# Mutating a nanobody against an Oscillospiraceae sensory transduction regulator

An asparagine on one of the target's helices marked this site, set among hydrophobic side chains and arginines. The target was a sensory transduction regulator from Oscillospiraceae, possibly a single domain of it, and the binder was a 114-residue nanobody. None of these binders was made or assayed, so all structures and binding effects are predictions.

Target sequence: MLSSTRQFTDAMDNKGIKYEYKGTTDSGKDVVVLRYTCENISTLTLQFFFDEDCKSVAIRMFDLVKFPESKLPTMLAAINQQNARFRFVKFVIDTNDHTVQAEADVAFRSHDVGDICLEYVSRCINICDDAYPELMKALWG

Starting nanobody: QVQLVESGGGLVQVGGSLRLSCVVSGSIDGINVMGWYRQAPGKRREMVADIYSDGDTDYAGSVKGRFTISRDNAKKTSYLQMNNVKPEDTGVYYCRLLLLPRYWGQGTQVTVSS

In silico complex, binder last:
């Protein structure tokens, strides 16, 4: 387990937050997964990919919305509106499977990896859940 | 055991102002998000404003420029200043605290009348 990953898991243990350590990828990244029940999203899955150098983490929330290919232009406009609304967390479309995902990338400059990651857990939860109704309105409205 | 108590709701005239307060009892750490949500009749609960531990804020588009969220960490209190209120602002306003877990207050009614 990388030192940055350990700082995050220690911080979560101290707060009683449930998570799963998935181990290390072939590229040397540590993977940590959290699940959270939101107000609008029934289960949000957050995946943390800690870089081997312990200086950054990629945070990914896959499969927020699935949409038919015919809705691609509509959903591109919708995620652009949400991206203008929020800082720190950005929405991206996977054009191969027509899903919306959210992404954050965080650099560490000091010893507070755990606190930084916990703050980003809160930002990812809030921003995804606050955007979700607008994305669904665009899809079905 | 964290509890949230809202106050300051009531009747307000269109174009008027109202200030909501939410007091947190219990132990909280510095890593938290305070927020206000509202629910109008027949609608789902929606975000109004969030304020992060570093003071950063987010607002719903419908209230941006009219409402201001603030916090007093010494008093463990968040405030929602509602200015230039409109009929569509009518609803039950809920205080929320995100400590990972999430906590809600019981809600306070705001009614905008002409």
């Amino acid at each position: 387990m990388l030192s940055s990953t350990r700082q995050f898991t220690d911080a979560m243990d101290n707060k009683g937050i449930k998570y799963e350590y998935k181990g290390t990828t072939d590229s040397g990244k540590d993977v940590v997964v959290l699940r959270y029940t939101c107000e609008n999203i029934s289960t949000l899955t957050l995946q943390f990919f800690f870089d081997e150098d312990c200086k950054s983490v990629a945070i990914r929330m896959f499969d927020l919305v699935k949409f038919p290919e015919s809705k691609l232009p509509t959903m591109l406009a919708a995620i652009n509106q949400q991206n203008a609304r929020f800082r720190f967390v950005k929405f991206v479309i996977d054009t191969n499977d027509h899903t919306v995902q959210a992404e954050a990338d965080v650099a560490f400059r000091s010893h507070d990896v755990g606190d930084i990651c916990l703050e980003y857990v809160s930002r990812c939860i809030n921003i995804c859940d606050d955007a979700y109704p607008e994305l669904m309105k665009a899809l079905w409205g | 055991q964290v509890q949230l108590v809202e106050s300051g709701g009531g009747l307000v005239q269109v174009g008027g102002s109202l200030r909501l307060s939410c007091v947190v009892s219990g132990s909280i750490d510095g890593i938290n998000v305070m927020g206000w949500y509202r629910q109008a009749p027949g609608k789902r609960r929606e975000m109004v404003a969030d304020i992060y531990s570093d003071g950063d804020t987010d607002y719903a588009g419908s209230v941006k420029g009219r409402f201001t969220i603030s916090r007093d960490n010494a008093k463990k209190t968040s405030y929602l200043q509602m200015n230039n209120v409109k009929p569509e602002d009518t609803g039950v306003y809920y205080c929320r605290l995100l400590l990972l877990p999430r906590y809600w207050g019981q809600g306070t009614q705001v009614t905008v009348s002409s």

Numbering runs sequentially along each chain, without an antibody scheme. Each design was compared with its parent, the best design up to that point.

## 1. L100F

The way I see it, L100F was a predicted loss for binding. The nanobody's CDR3 Leu100 had rested against the target's Ile17, Tyr36 and Val121. Phenylalanine kept those partners and added Ile125, so the contacts alone did not explain the loss. A rigid ring may have fitted this hydrophobic patch less comfortably. Leucine stayed.

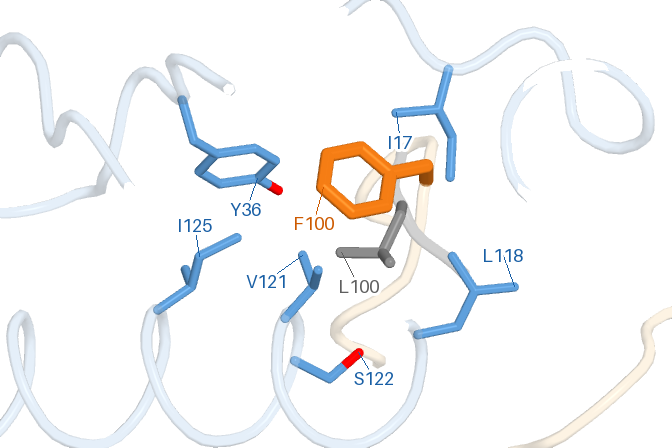
L100F beside target Ile17, Tyr36, Val121 and Ile125, with the old side chain gray, the new one orange and target residues blue. Throughout, dashed lines are the polar contacts of just the one model drawn; the description keeps to bonds found in a majority of the models.

## 2. R102P

Predicted binding after R102P improved. In CDR3, Arg102 had formed a salt bridge with target Glu39, touched Cys38 and hydrogen-bonded to the Thr37 backbone. Proline instead lay against target Tyr36, and the nanobody's Tyr37 lost its hydrogen bond to target Asp130. Nonpolar contact and a stiffer loop may have outweighed those polar losses. This became the parent.

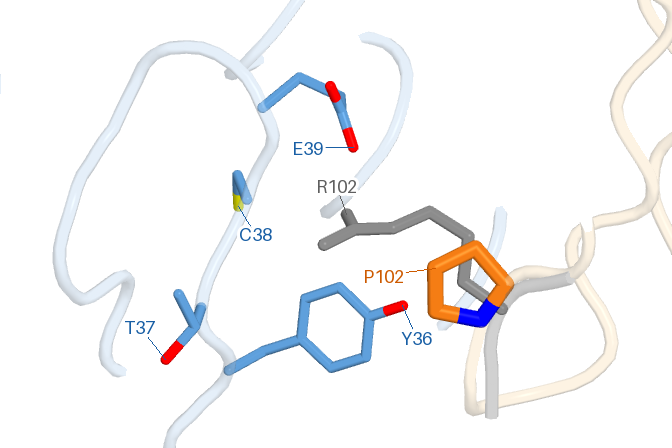
R102P with target Tyr36, Thr37, Cys38 and Glu39.

## 3. Y52R

Relative to the parent, Y52R made the modelled interaction much weaker. CDR2 Tyr52 had leaned on target Arg123, whereas the variant could not be placed reliably. Replacing an aromatic ring with a positive charge beside that arginine probably caused repulsion. Tyrosine was retained.

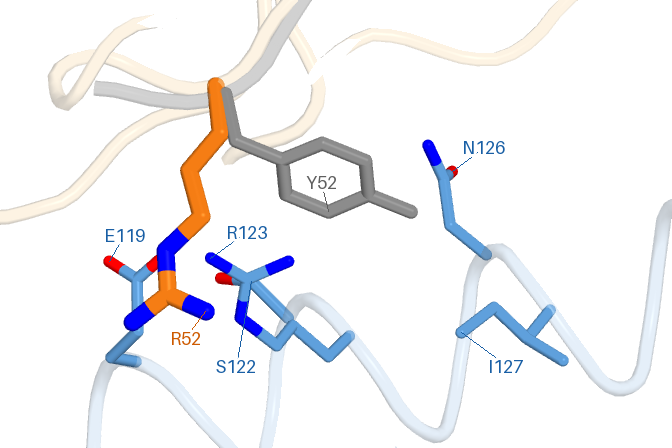
Y52R laid onto the parent's pose, near target Arg123, Asn126 and Ile127.

## 4. L98S

The L98S variant's computed affinity decreased sharply. CDR3 Leu98 had sat against Ser122 on the target helix, and with serine no dependable binding pose emerged. The small polar side chain presumably left a gap where hydrophobic bulk had been. The mutation was dropped.

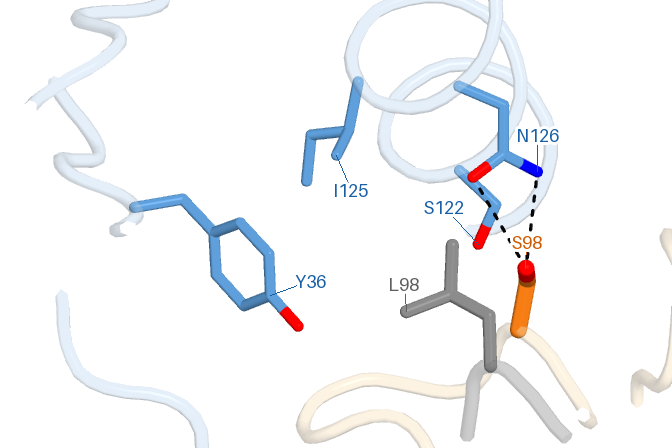
L98S with target Tyr36, Ser122, Ile125 and Asn126.

## 5. D58W

Given D58W, predicted binding dropped steeply. CDR2 Asp58 had formed a salt bridge with target Arg85 and touched Phe86, though it lay near the like-charged Asp130. The variant's pose was uncertain. Tryptophan removed the charge and added considerable bulk, either of which could have hurt. The parent stood.

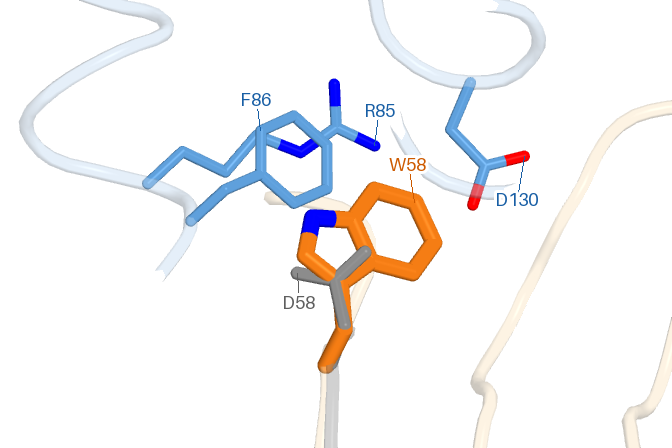
D58W laid onto the parent's pose, beside target Arg85, Phe86 and Asp130.

## 6. L98M

With L98M, recognition of the target was expected to continue about unaltered. Methionine traded leucine's contact with target Ser122 for Tyr36 and Ile125, while nanobody Asp56 lost its salt bridge to target Arg123. Set beside the serine result, this suggested that position 98 needed a sizeable nonpolar side chain, with some freedom of shape. Leucine was kept.

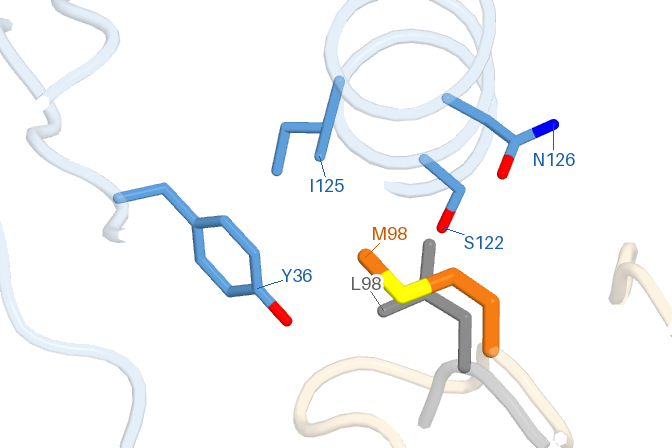
L98M among target Tyr36, Ser122, Ile125 and Asn126.

## 7. D58S

I read D58S as a loss for predicted binding. Serine still touched target Phe86 and removed the like-charge pairing with Asp130, but it gave up the Arg85 salt bridge. Aspartate's particular fit to that arginine was apparently worth the nearby repulsion, and Asp58 stayed.

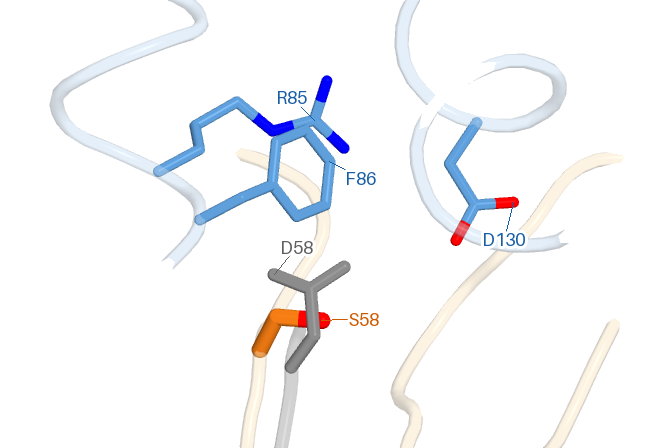
D58S with target Arg85, Phe86 and Asp130.

## 8. V33I

Modelled binding improved after V33I. CDR1 Val33 had only grazed target Ser122 and Asn126, while isoleucine settled against both. Its extra carbon probably filled spare room along the helix. Elsewhere, nanobody Asp56 gained close contact with target Arg87 and lost its salt bridge to Arg123. This design became the parent.

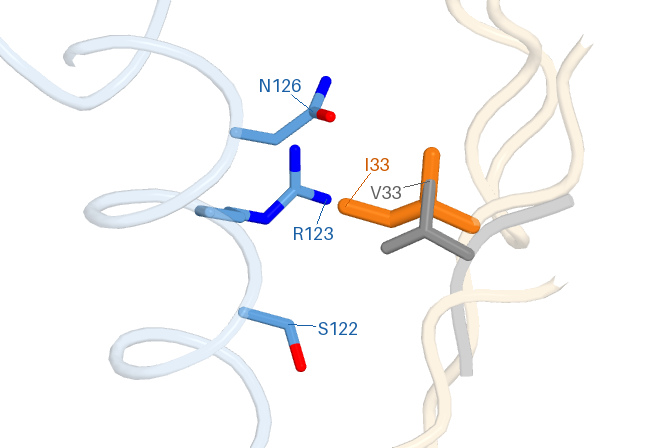
V33I beside target Ser122, Arg123 and Asn126.

## 9. D58W

Relative to the new parent, D58W made the predicted interaction far weaker. Here Asp58 had nestled against target Arg85 and Phe86 with its salt bridge intact, and tryptophan again yielded no trustworthy pose. Ile33 evidently did not compensate, and the mutation was discarded.

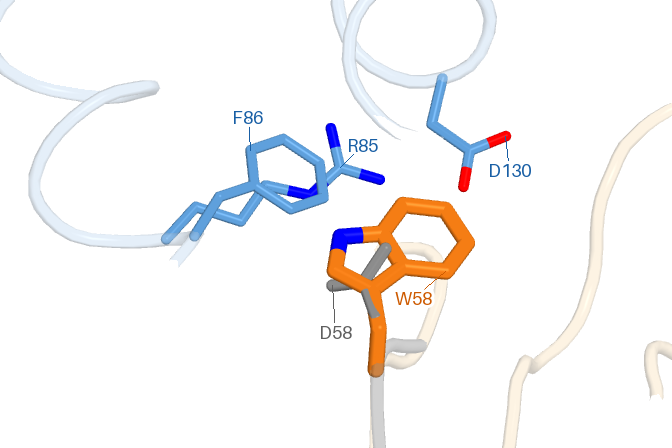
D58W laid onto the Ile33 parent's pose, near target Arg85, Phe86 and Asp130.

## 10. R96L

The R96L variant's predicted affinity decreased greatly. CDR3 Arg96 had hydrogen-bonded to target Asn126, and the variant's placement was unresolved. Leucine is shorter and cannot donate a side-chain hydrogen bond, so it may have left the asparagine's amide poorly satisfied. Arginine remained.

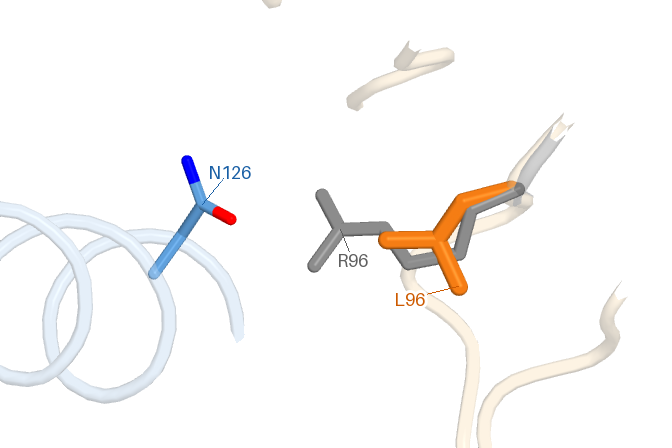
R96L laid onto the parent's pose, with target Asn126.

## 11. D56Y

Given D56Y, computed binding rose. CDR2 Asp56 had touched target Arg87 and formed a salt bridge with it. Tyrosine kept the contact and added a hydrogen bond to the target's Arg85 backbone, while nanobody Asp54 took up the Arg87 salt bridge. An aromatic face suits arginine's flat guanidinium group, so the nanobody may have gained packing without sacrificing the charge pair. Tyr56 was carried forward.

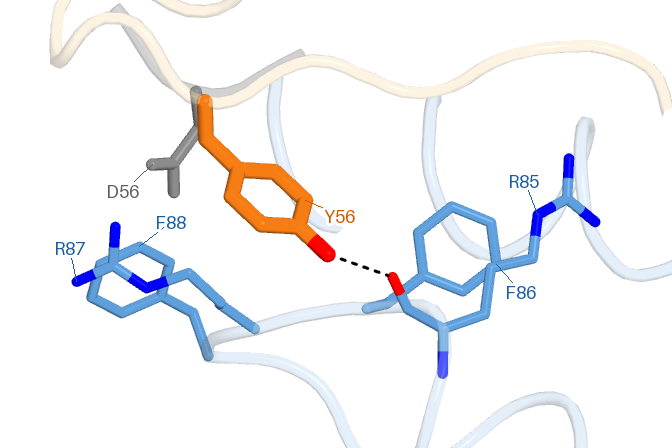
D56Y with target Arg85, Phe86, Arg87 and Phe88.

## 12. I33P/Y56F/Y59P

With I33P/Y56F/Y59P, recognition was predicted to deteriorate severely, and no credible pose was found. In the parent, Ile33 had covered target Ser122 and Asn126, Tyr56 had engaged Arg87 and the Arg85 backbone, and CDR2 Tyr59 had merely brushed Arg85. Phenylalanine lacks tyrosine's hydroxyl, and either proline could have distorted the backbone, but the blame could not be divided. None was kept.

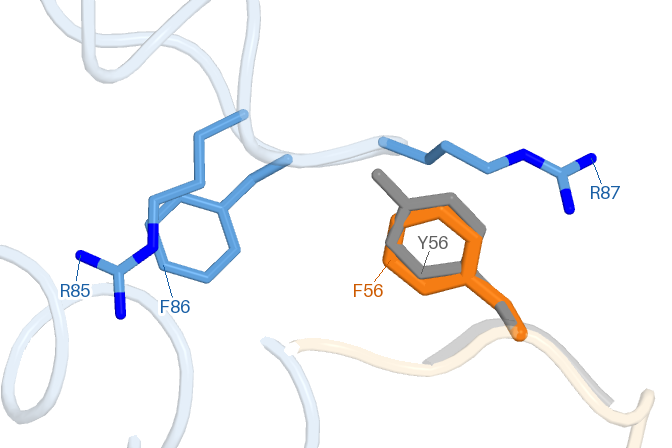
Y56F from the triple mutant, laid onto the parent's pose near target Arg85, Phe86 and Arg87.

## 13. G55D/L100I/P101T

As I see it, G55D/L100I/P101T was a predicted gain for binding. Ile100 retained leucine's contacts with target Ile17, Tyr36 and Val121, reached Leu118, and made a backbone hydrogen bond to Ser122. Positions 55 in CDR2 and 101 in CDR3 had no consistent target contact before or after.

Elsewhere, nanobody Ile31 met target Glu119, Ser53 hydrogen-bonded to target Arg123, and Tyr52 shifted from target Arg123 to Ile127. Nanobody Asn32 lost its hydrogen bond to the target's Glu119 backbone. Better hydrophobic fit and altered loop shapes were both plausible causes, and no single mutation could be credited. All three entered the parent.

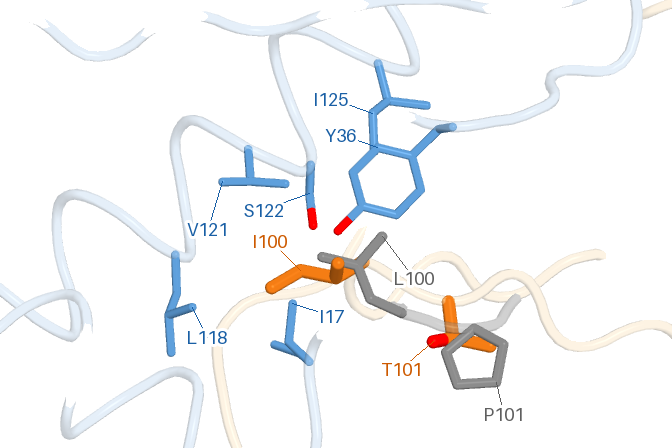
L100I and P101T with target Ile17, Tyr36, Leu118, Val121, Ser122 and Ile125.

## 14. D54F

Predicted binding deteriorated greatly after D54F. CDR2 Asp54 had supplied the salt bridge to target Arg87, and the variant had no reliable pose. With Tyr56 already against that arginine, another ring was probably a poor substitute for its negative partner. Aspartate stayed.

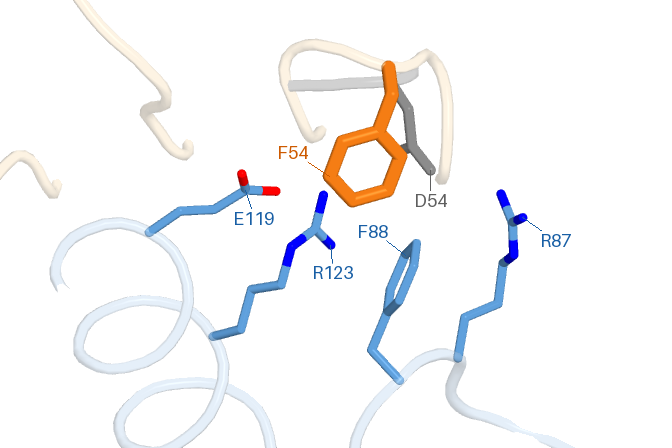
D54F laid onto the parent's pose, near target Arg87, Phe88, Glu119 and Arg123.

## 15. S53K

Relative to the parent, S53K made the computed interaction much weaker. CDR2 Ser53 had hydrogen-bonded to target Arg123, while the lysine variant could not be positioned with confidence. A long, positive side chain likely crowded or repelled that arginine, echoing Y52R. Serine was retained.

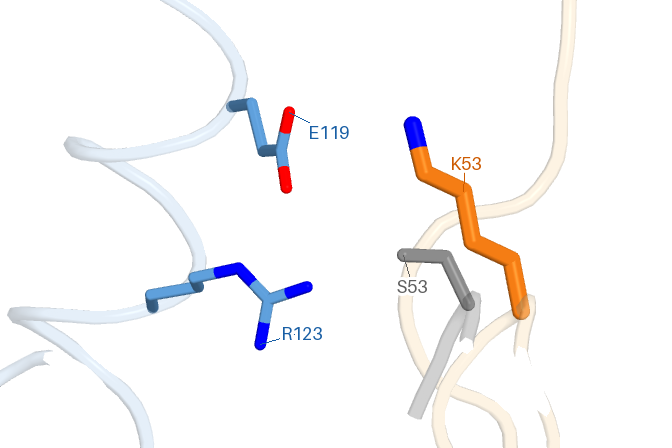
S53K laid onto the parent's pose, beside target Glu119 and Arg123.

## 16. D58E

The D58E variant's predicted affinity decreased markedly. Glutamate preserved the salt bridge to target Arg85 and the contacts with Arg85 and Phe86, and was no longer close to Asp130. However, nanobody Tyr52 lost target Ile127, and Ser53 lost its hydrogen bond to target Arg123. The extra methylene may have displaced CDR2, suggesting that length mattered as well as charge. Asp58 stayed.

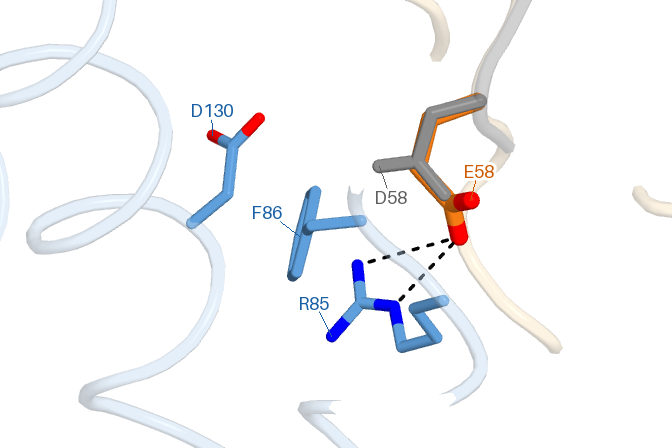
D58E with target Arg85, Phe86 and Asp130.

## What this target favored

Design 13 was the best overall, carrying V33I/G55D/D56Y/L100I/P101T/R102P. It was predicted to bind far better than the starting nanobody, with a confidently modelled interface.

Final nanobody: QVQLVESGGGLVQVGGSLRLSCVVSGSIDGINIMGWYRQAPGKRREMVADIYSDDYTDYAGSVKGRFTISRDNAKKTSYLQMNNVKPEDTGVYYCRLLLITPYWGQGTQVTVSS

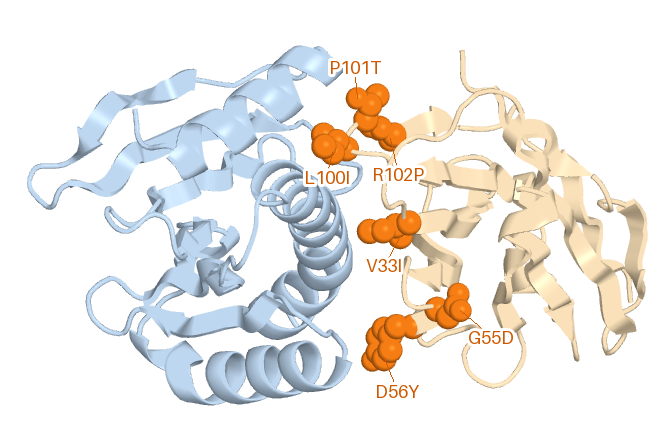
The whole final complex, with the target pale blue, the nanobody pale orange and side chains that differ from the start as orange spheres.

The predictions favored nonpolar side chains against the target helix and the adjoining Tyr36 patch: isoleucine at nanobody position 33, leucine or methionine at 98, an aliphatic residue at 100, and proline at 102. Target Asn126 took hydrogen bonds from nanobody Asp50, Tyr52 and Arg96. Framework residues, never mutated here, bordered the site, with Arg45 pairing with target Glu39 and Met47 touching target Asp130.

Against the target's arginines, the predictions favored short acids and polar partners in CDR2: Asp58 for Arg85, Asp54 and Tyr56 for Arg87, and Ser53 for Arg123. They disfavored positive charge at nanobody positions 52 and 53, phenylalanine at 54 or 100, leucine at 96, serine at 98, and every replacement tried for Asp58, even glutamate.